Interviewer: The target is a type II toxin-antitoxin system RelE/ParE family toxin from Rothia, possibly one domain of it, and the binder is a nanobody. Both chains are numbered sequentially as shown.
Target: MLIEYLNEELRLLAEDSSYKPKRFHPNLVRAYRKKLDIIITAPNEQSLRSFKSLRLEKLQGDRDGQYSIRLDSQFRLILRFKRVEPHKVAVLIEIVDYH
Starting binder: DVQLVESGGGLVQPGGSLRLSCAYSGSSFILFDVDWYRQAPGKERELVAGIEARRIPNADSTNYADSVKGRFTISRDSAKNTVYLQMNSLKPEDTAVYYCNAEMADLEGIENYWGQGTQVTVSS
The structures and binding effects we discuss are all computed predictions; none has been measured. Take F32P/L107F first. Is this candidate likely to gain or lose affinity for the target?

Designer: The parent, meaning the best design so far, is the starting binder here. Its Phe32, in CDR1, lies against the target's Lys34, Asp37 and Ile38. Leu107, in CDR3, covers Ser50 and Phe51 and pairs backbone to backbone with Lys52. The candidate is predicted to lose affinity, so the parent stays. Phe107 keeps all of Leu107's contacts, but Pro32 has no steady one, and binder Arg55 loses its salt bridge with Asp37. Proline's lack of an aromatic ring probably matters, though the pair doesn't prove it.

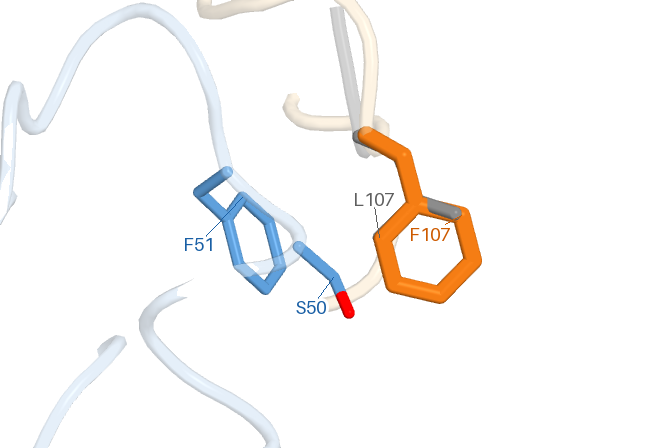
L107F beside target residues Ser50 and Phe51, with the old side chain gray, the new one orange and the target blue. These views use one predicted model apiece and draw its polar contacts as dashes; the text counts only contacts that most of the models share.

Interviewer: Next, A53I/R54S. Does it gain or lose affinity compared with the parent?

Designer: Both sit in CDR2. Ala53 only grazes Asp37, while Arg54 hydrogen-bonds to the backbone of Ala14 and lies along Arg33, despite the like charges. The model says it loses affinity, and the parent is kept. The binder shifts: Ile53 makes a backbone hydrogen bond to Arg30, Ser54 holds nothing steadily, and Asp33 forms salt bridges with Arg30 and Lys34. Greasy contacts from Ile30 and Ile56 are lost in the move, which may outweigh the new polar ones.

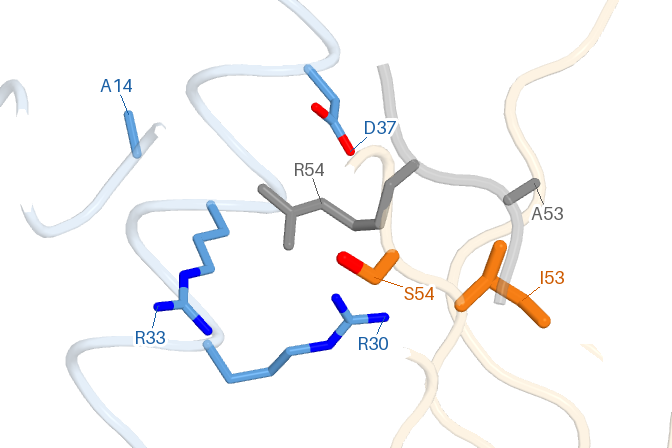
A53I and R54S near target residues Ala14, Arg30, Arg33 and Asp37.

Interviewer: True or false: I56V changes binding to the target very little.

Designer: Ile56, in CDR2, nestles against Ala14, Glu15 and Ile40. True, as far as the prediction goes; affinity holds and the parent remains. Val56 touches the same three residues. It is slightly smaller but just as greasy, which probably explains the tolerance.

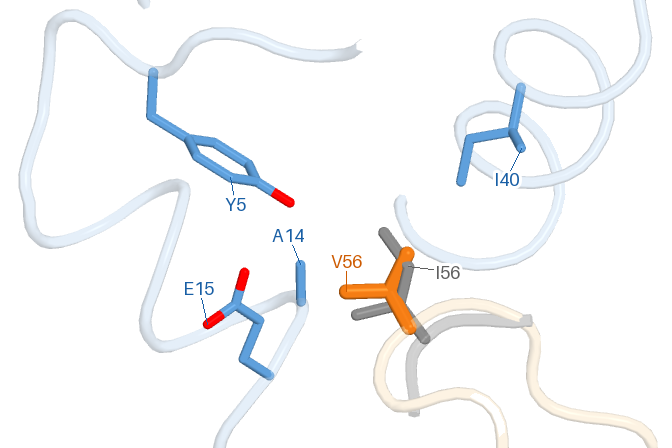
I56V near target residues Tyr5, Ala14, Glu15 and Ile40.

Interviewer: What does I30Y/E103T do to complex formation?

Designer: Ile30, in CDR1, covers Ile38, Thr41 and Phe51. Glu103, in CDR3, forms a salt bridge with Lys34. Complex formation is predicted to be strongly disfavoured, and the parent stays. The model can't settle on a binding position, so there are no new contacts to read. Threonine has no charge to offer Lys34, a likely part of the trouble, but the two changes can't be separated here.

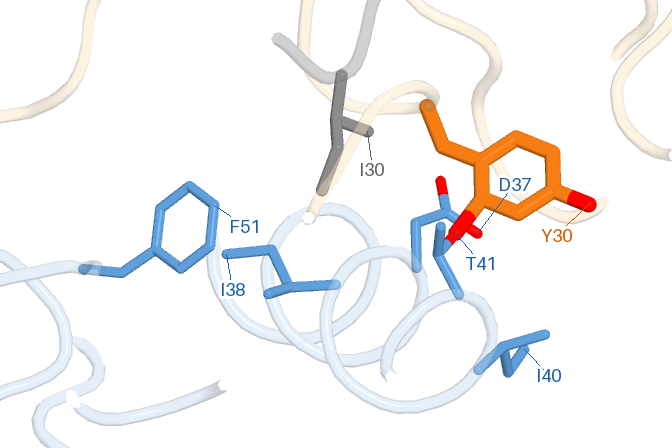
I30Y near target residues Asp37, Ile38, Ile40, Thr41 and Phe51.

Interviewer: Verdict on F32Y/A105G/I110R?

Designer: Phe32 lies on Lys34, Asp37 and Ile38; Ala105, in CDR3, touches Ile38; and Ile110, also in CDR3, rests on Lys35. Detrimental, by a wide predicted margin, so the parent is unchanged. Again no reliable placement emerges. Arg110 would bring positive charge towards Lys35, a plausible source of repulsion, but three changes at once leave the blame open.

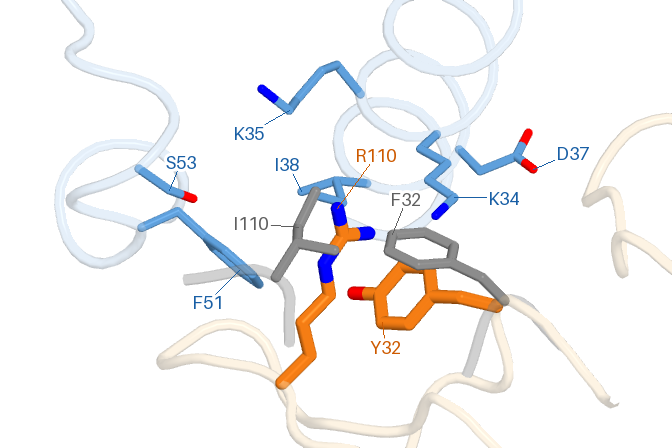
F32Y and I110R near target residues Lys34, Lys35, Asp37, Ile38, Phe51 and Ser53.

Interviewer: Now I30Y by itself. Is it likely to gain or lose affinity?

Designer: In the parent, Ile30 still covers Ile38, Thr41 and Phe51. The single change is predicted to lose affinity, and it isn't kept. Tyr30 retains those contacts and even adds a hydrogen bond to Thr41. Around it, however, Phe32 leaves Asp37, Arg55 drops its salt bridge with Asp37, and Ala105 leaves Ile38. The larger ring may be crowding its neighbours.

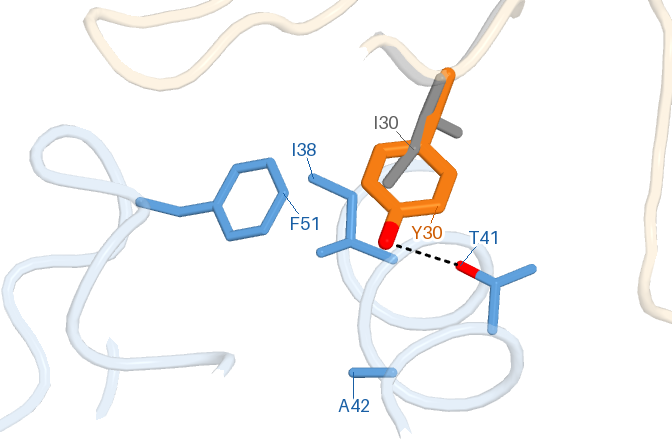
I30Y near target residues Ile38, Thr41, Ala42 and Phe51.

Interviewer: And R54Y/L107N/I110A: does it gain or lose affinity against the parent?

Designer: Arg54 bonds to Ala14's backbone and lies along Arg33, Leu107 covers Ser50 and Phe51 and pairs with Lys52's backbone, and Ile110 rests on Lys35. It loses affinity heavily in the prediction, so the parent carries on. The modelled complex is too uncertain to trust any contact, and nothing in it explains which change does the damage.

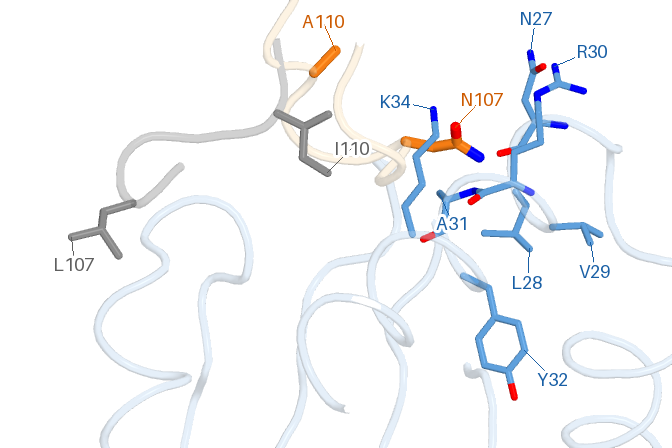
L107N and I110A laid onto the earlier design's pose, near target residues Asn27, Leu28, Val29, Arg30, Ala31, Tyr32 and Lys34.

Interviewer: True or false: P57T changes binding very little.

Designer: Pro57, in CDR2, has no steady contact with the target. False; binding is predicted to improve, and P57T joins the parent. Thr57 now rests against Glu15. A small polar side chain probably suits that charged neighbour better than proline does, though this is one modest contact.

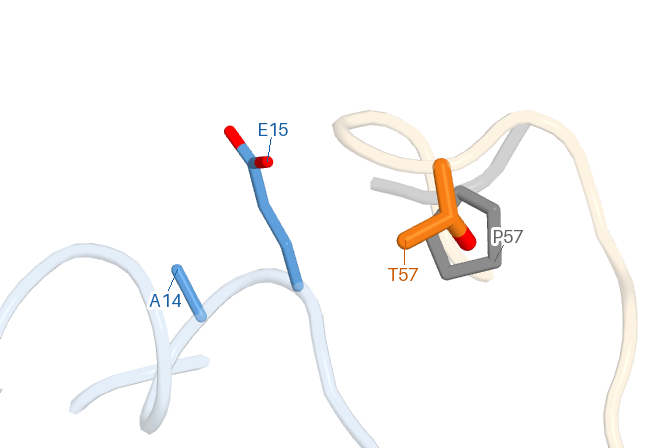
P57T near target residues Ala14 and Glu15.

Interviewer: With Thr57 in the parent, what does R54N do to complex formation?

Designer: Arg54 still bonds to Ala14's backbone and lies along Arg33. Complex formation is predicted to be disfavoured, so Arg54 stays. Asn54 gives up both contacts and only skims Asp37, while Ile56 picks up Leu36. Asparagine is shorter, and probably can't make up for arginine's reach here.

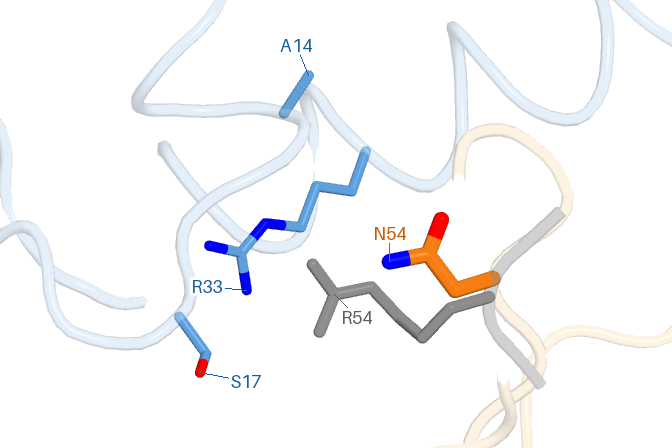
R54N near target residues Ala14, Ser17 and Arg33.

Interviewer: Verdict on R55P/L107F?

Designer: Arg55, in CDR2, holds Asp37 through a backbone hydrogen bond, a salt bridge and packing. Leu107 covers Ser50 and Phe51 and pairs with Lys52's backbone. Neutral, on the prediction, and the parent is retained. Pro55 keeps only the packing on Asp37, and Phe107 keeps everything Leu107 had. Perhaps the salt bridge adds little overall, or Phe107 compensates; the pair can't say which.

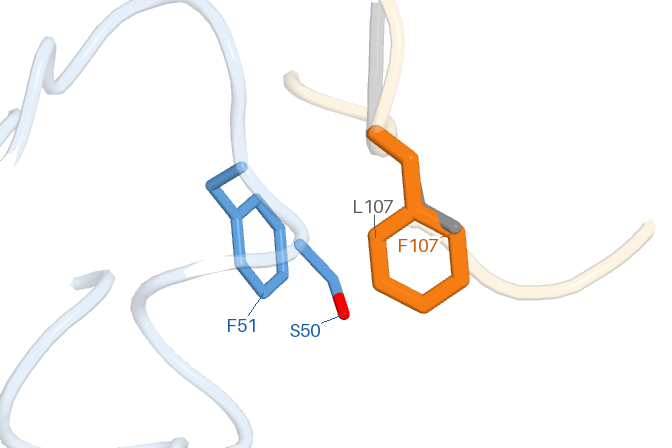
L107F near target residues Ser50 and Phe51.

Interviewer: Is D33S/D106I likely to gain or lose affinity?

Designer: Asp33, in CDR1, has no steady contact, and Asp106, in CDR3, only brushes Phe51. The candidate is predicted to gain affinity, and both changes enter the parent. Neither new residue touches the target more than the old one did, but neighbouring Ala105 now also rests on Phe51. A greasy isoleucine plausibly sits more comfortably near Phe51 than a charged aspartate, but the share owed to each change is unknown.

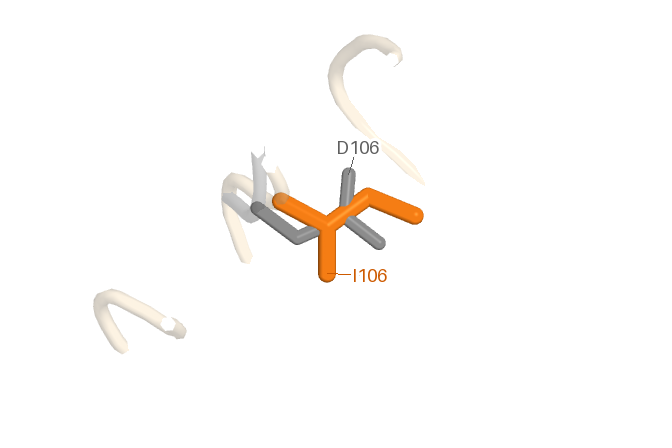
D106I, with no target residue close enough to be drawn.

Interviewer: On that new parent, does I30T/I106P gain or lose affinity?

Designer: Ile30 covers Ile38, Thr41 and Phe51, and Ile106 just brushes Phe51. It loses affinity by a large predicted margin, and the parent stands. Thr30 bonds to Thr41 and touches Asp37, but abandons Ile38 and Phe51. Pro106 still only brushes Phe51, and Ala105 leaves it. Threonine is smaller and more polar, so it probably covers the greasy patch poorly, though Pro106 may share the blame.

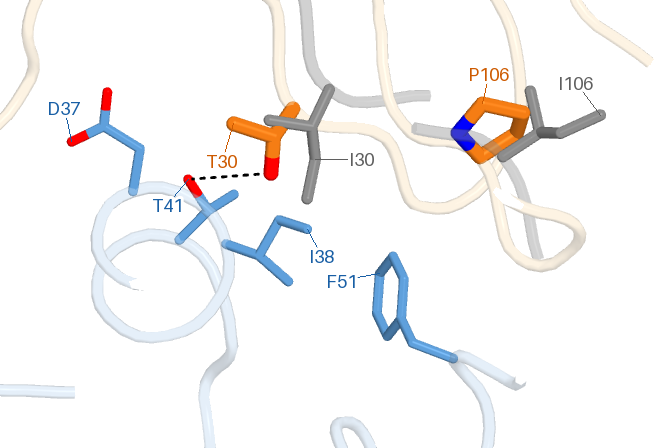
I30T and I106P near target residues Asp37, Ile38, Thr41 and Phe51.

Interviewer: True or false: R55Q changes binding very little.

Designer: Arg55 makes a backbone hydrogen bond and a salt bridge to Asp37, and rests on Asp37 and Ile40. True, by prediction, and the parent keeps Arg55. Gln55 loses only the salt bridge. Neighbouring Arg54 forms one with Asp37 instead, which may balance the account, even as Thr57 leaves Glu15.

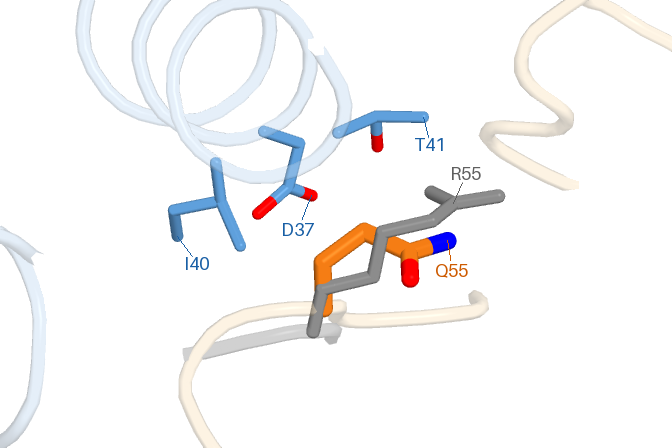
R55Q near target residues Asp37, Ile40 and Thr41.

Interviewer: What does R54S, now alone, do to complex formation?

Designer: Arg54 bonds to Ala14's backbone and lies along like-charged Arg33. Complex formation is predicted to be unaffected, and the parent is unchanged. Ser54 merely skims Asp37, and Thr57 leaves Glu15, but Ile56 spreads over Ala14, Arg33 and Leu36. That extra greasy contact may compensate. Why serine holds here when asparagine cost affinity in an earlier parent isn't clear from the contacts.

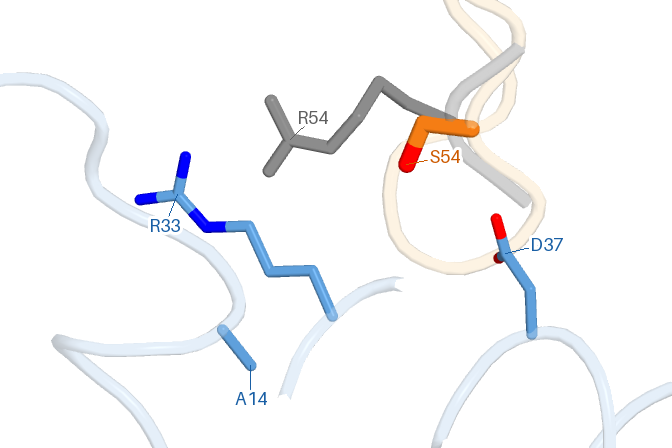
R54S near target residues Ala14, Arg33 and Asp37.

Interviewer: Verdict on A53I/L107P/I110E?

Designer: Ala53 grazes Asp37, Leu107 covers Ser50 and Phe51 and pairs with Lys52's backbone, and Ile110 lightly touches Lys35 and Ser53. Beneficial, the model predicts, and all three become part of the parent. Glu110 forms salt bridges with Lys34 and Lys35, while the binder's Glu52 and Glu103 both reach Arg30. Pro107 keeps the backbone pairing but loses the packing, and Ile53 still only grazes Asp37. Opposite charges are the likeliest reason, though the trio isn't separated.

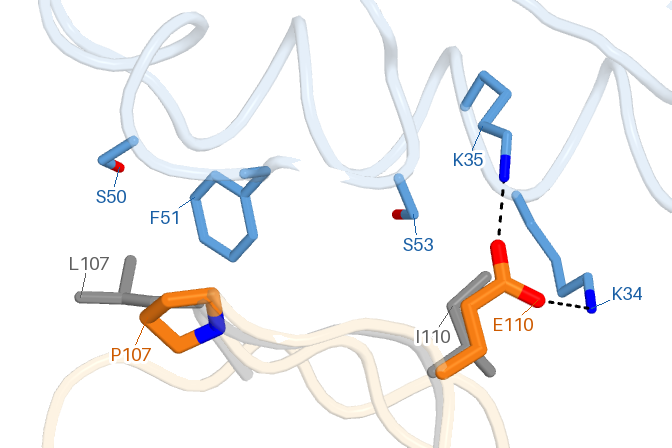
L107P and I110E near target residues Lys34, Lys35, Ser50, Phe51 and Ser53.

Interviewer: Is R54W/R55E/A105V likely to gain or lose affinity against this parent?

Designer: Arg54 lies along Arg33; Arg55 holds Asp37 by backbone hydrogen bond and salt bridge, and rests on it and Ile40; Ala105 covers Ile38 and Phe51. It is predicted to lose affinity, and by a lot, so the parent stays. Trp54 rests on Ser17 and Arg33, and Val105 keeps Ala105's contacts. Glu55 keeps the backbone bond but loses the salt bridge and Ile40. Its negative charge beside Asp37 is probably repulsive, though the changes came together.

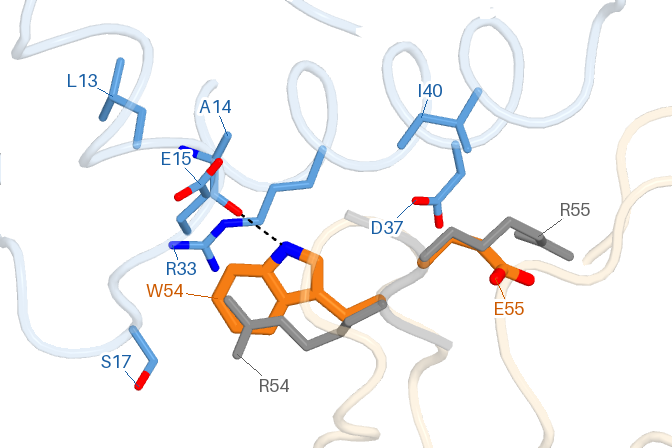
R54W and R55E near target residues Leu13, Ala14, Glu15, Ser17, Arg33, Asp37 and Ile40.

Interviewer: And F32I: does it gain or lose affinity?

Designer: Phe32 lies across Lys34, Asp37 and Ile38. It loses affinity, with a large predicted drop, and Phe32 stays. Ile32 touches only Lys34. Being smaller and without an aromatic ring, it probably can't span all three residues.

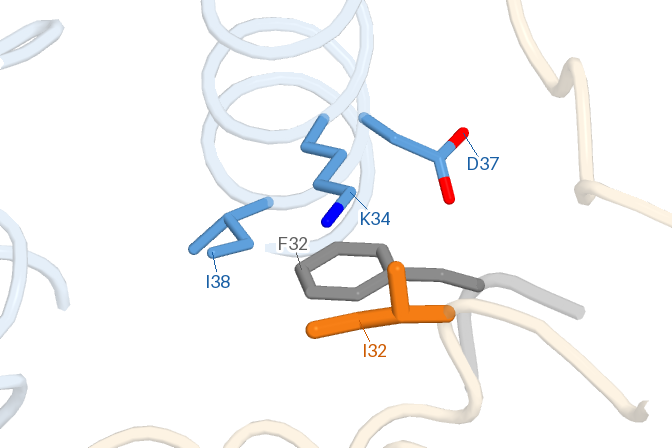
F32I near target residues Lys34, Asp37 and Ile38.

Interviewer: Which design comes out on top?

Designer: The parent carrying P57T, D33S/D106I and A53I/L107P/I110E. It is predicted to bind far better than the starting binder.
Final binder: DVQLVESGGGLVQPGGSLRLSCAYSGSSFILFSVDWYRQAPGKERELVAGIEIRRITNADSTNYADSVKGRFTISRDSAKNTVYLQMNSLKPEDTAVYYCNAEMAIPEGEENYWGQGTQVTVSS

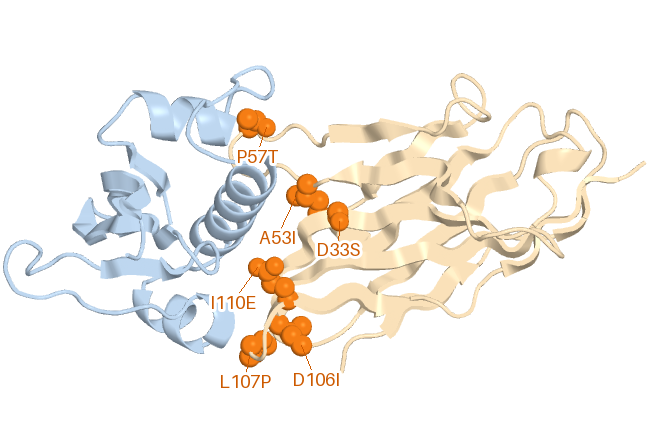
The whole final complex, target pale blue and binder pale orange, with the side chains that differ from the start as orange spheres.

Interviewer: So what does this target want from a binder?

Designer: The predictions favor a greasy, aromatic core ringed by negative charge. At position 32, keep phenylalanine: isoleucine alone costs a great deal, and no candidate that replaces Phe32 holds up. At 30, isoleucine suits Ile38 and Phe51; tyrosine alone is worse, and threonine fares badly in a pair. Position 56 wants a greasy side chain, and valine serves as well as isoleucine.

Around that core, the target shows Arg30, Lys34 and Lys35. Glutamates at 52, 103 and 110 answer them in the final model, though no single change proves what each is worth. Arginine at 110 appears only in a failed trio, but its charge is a poor match there.

Asp37 is the exception, an acidic spot among the basic ones. Position 55 tolerates glutamine, and proline in a pair, so the arginine salt bridge seems dispensable; a glutamate there is best avoided, on charge grounds and with less certainty. Position 54 is ambiguous, since asparagine hurts and serine doesn't, in different parents. At 57, threonine beats proline. At 107, the backbone pairing with Lys52 persists with leucine, phenylalanine or proline, so the side chain seems less critical, although asparagine sits in a failed trio.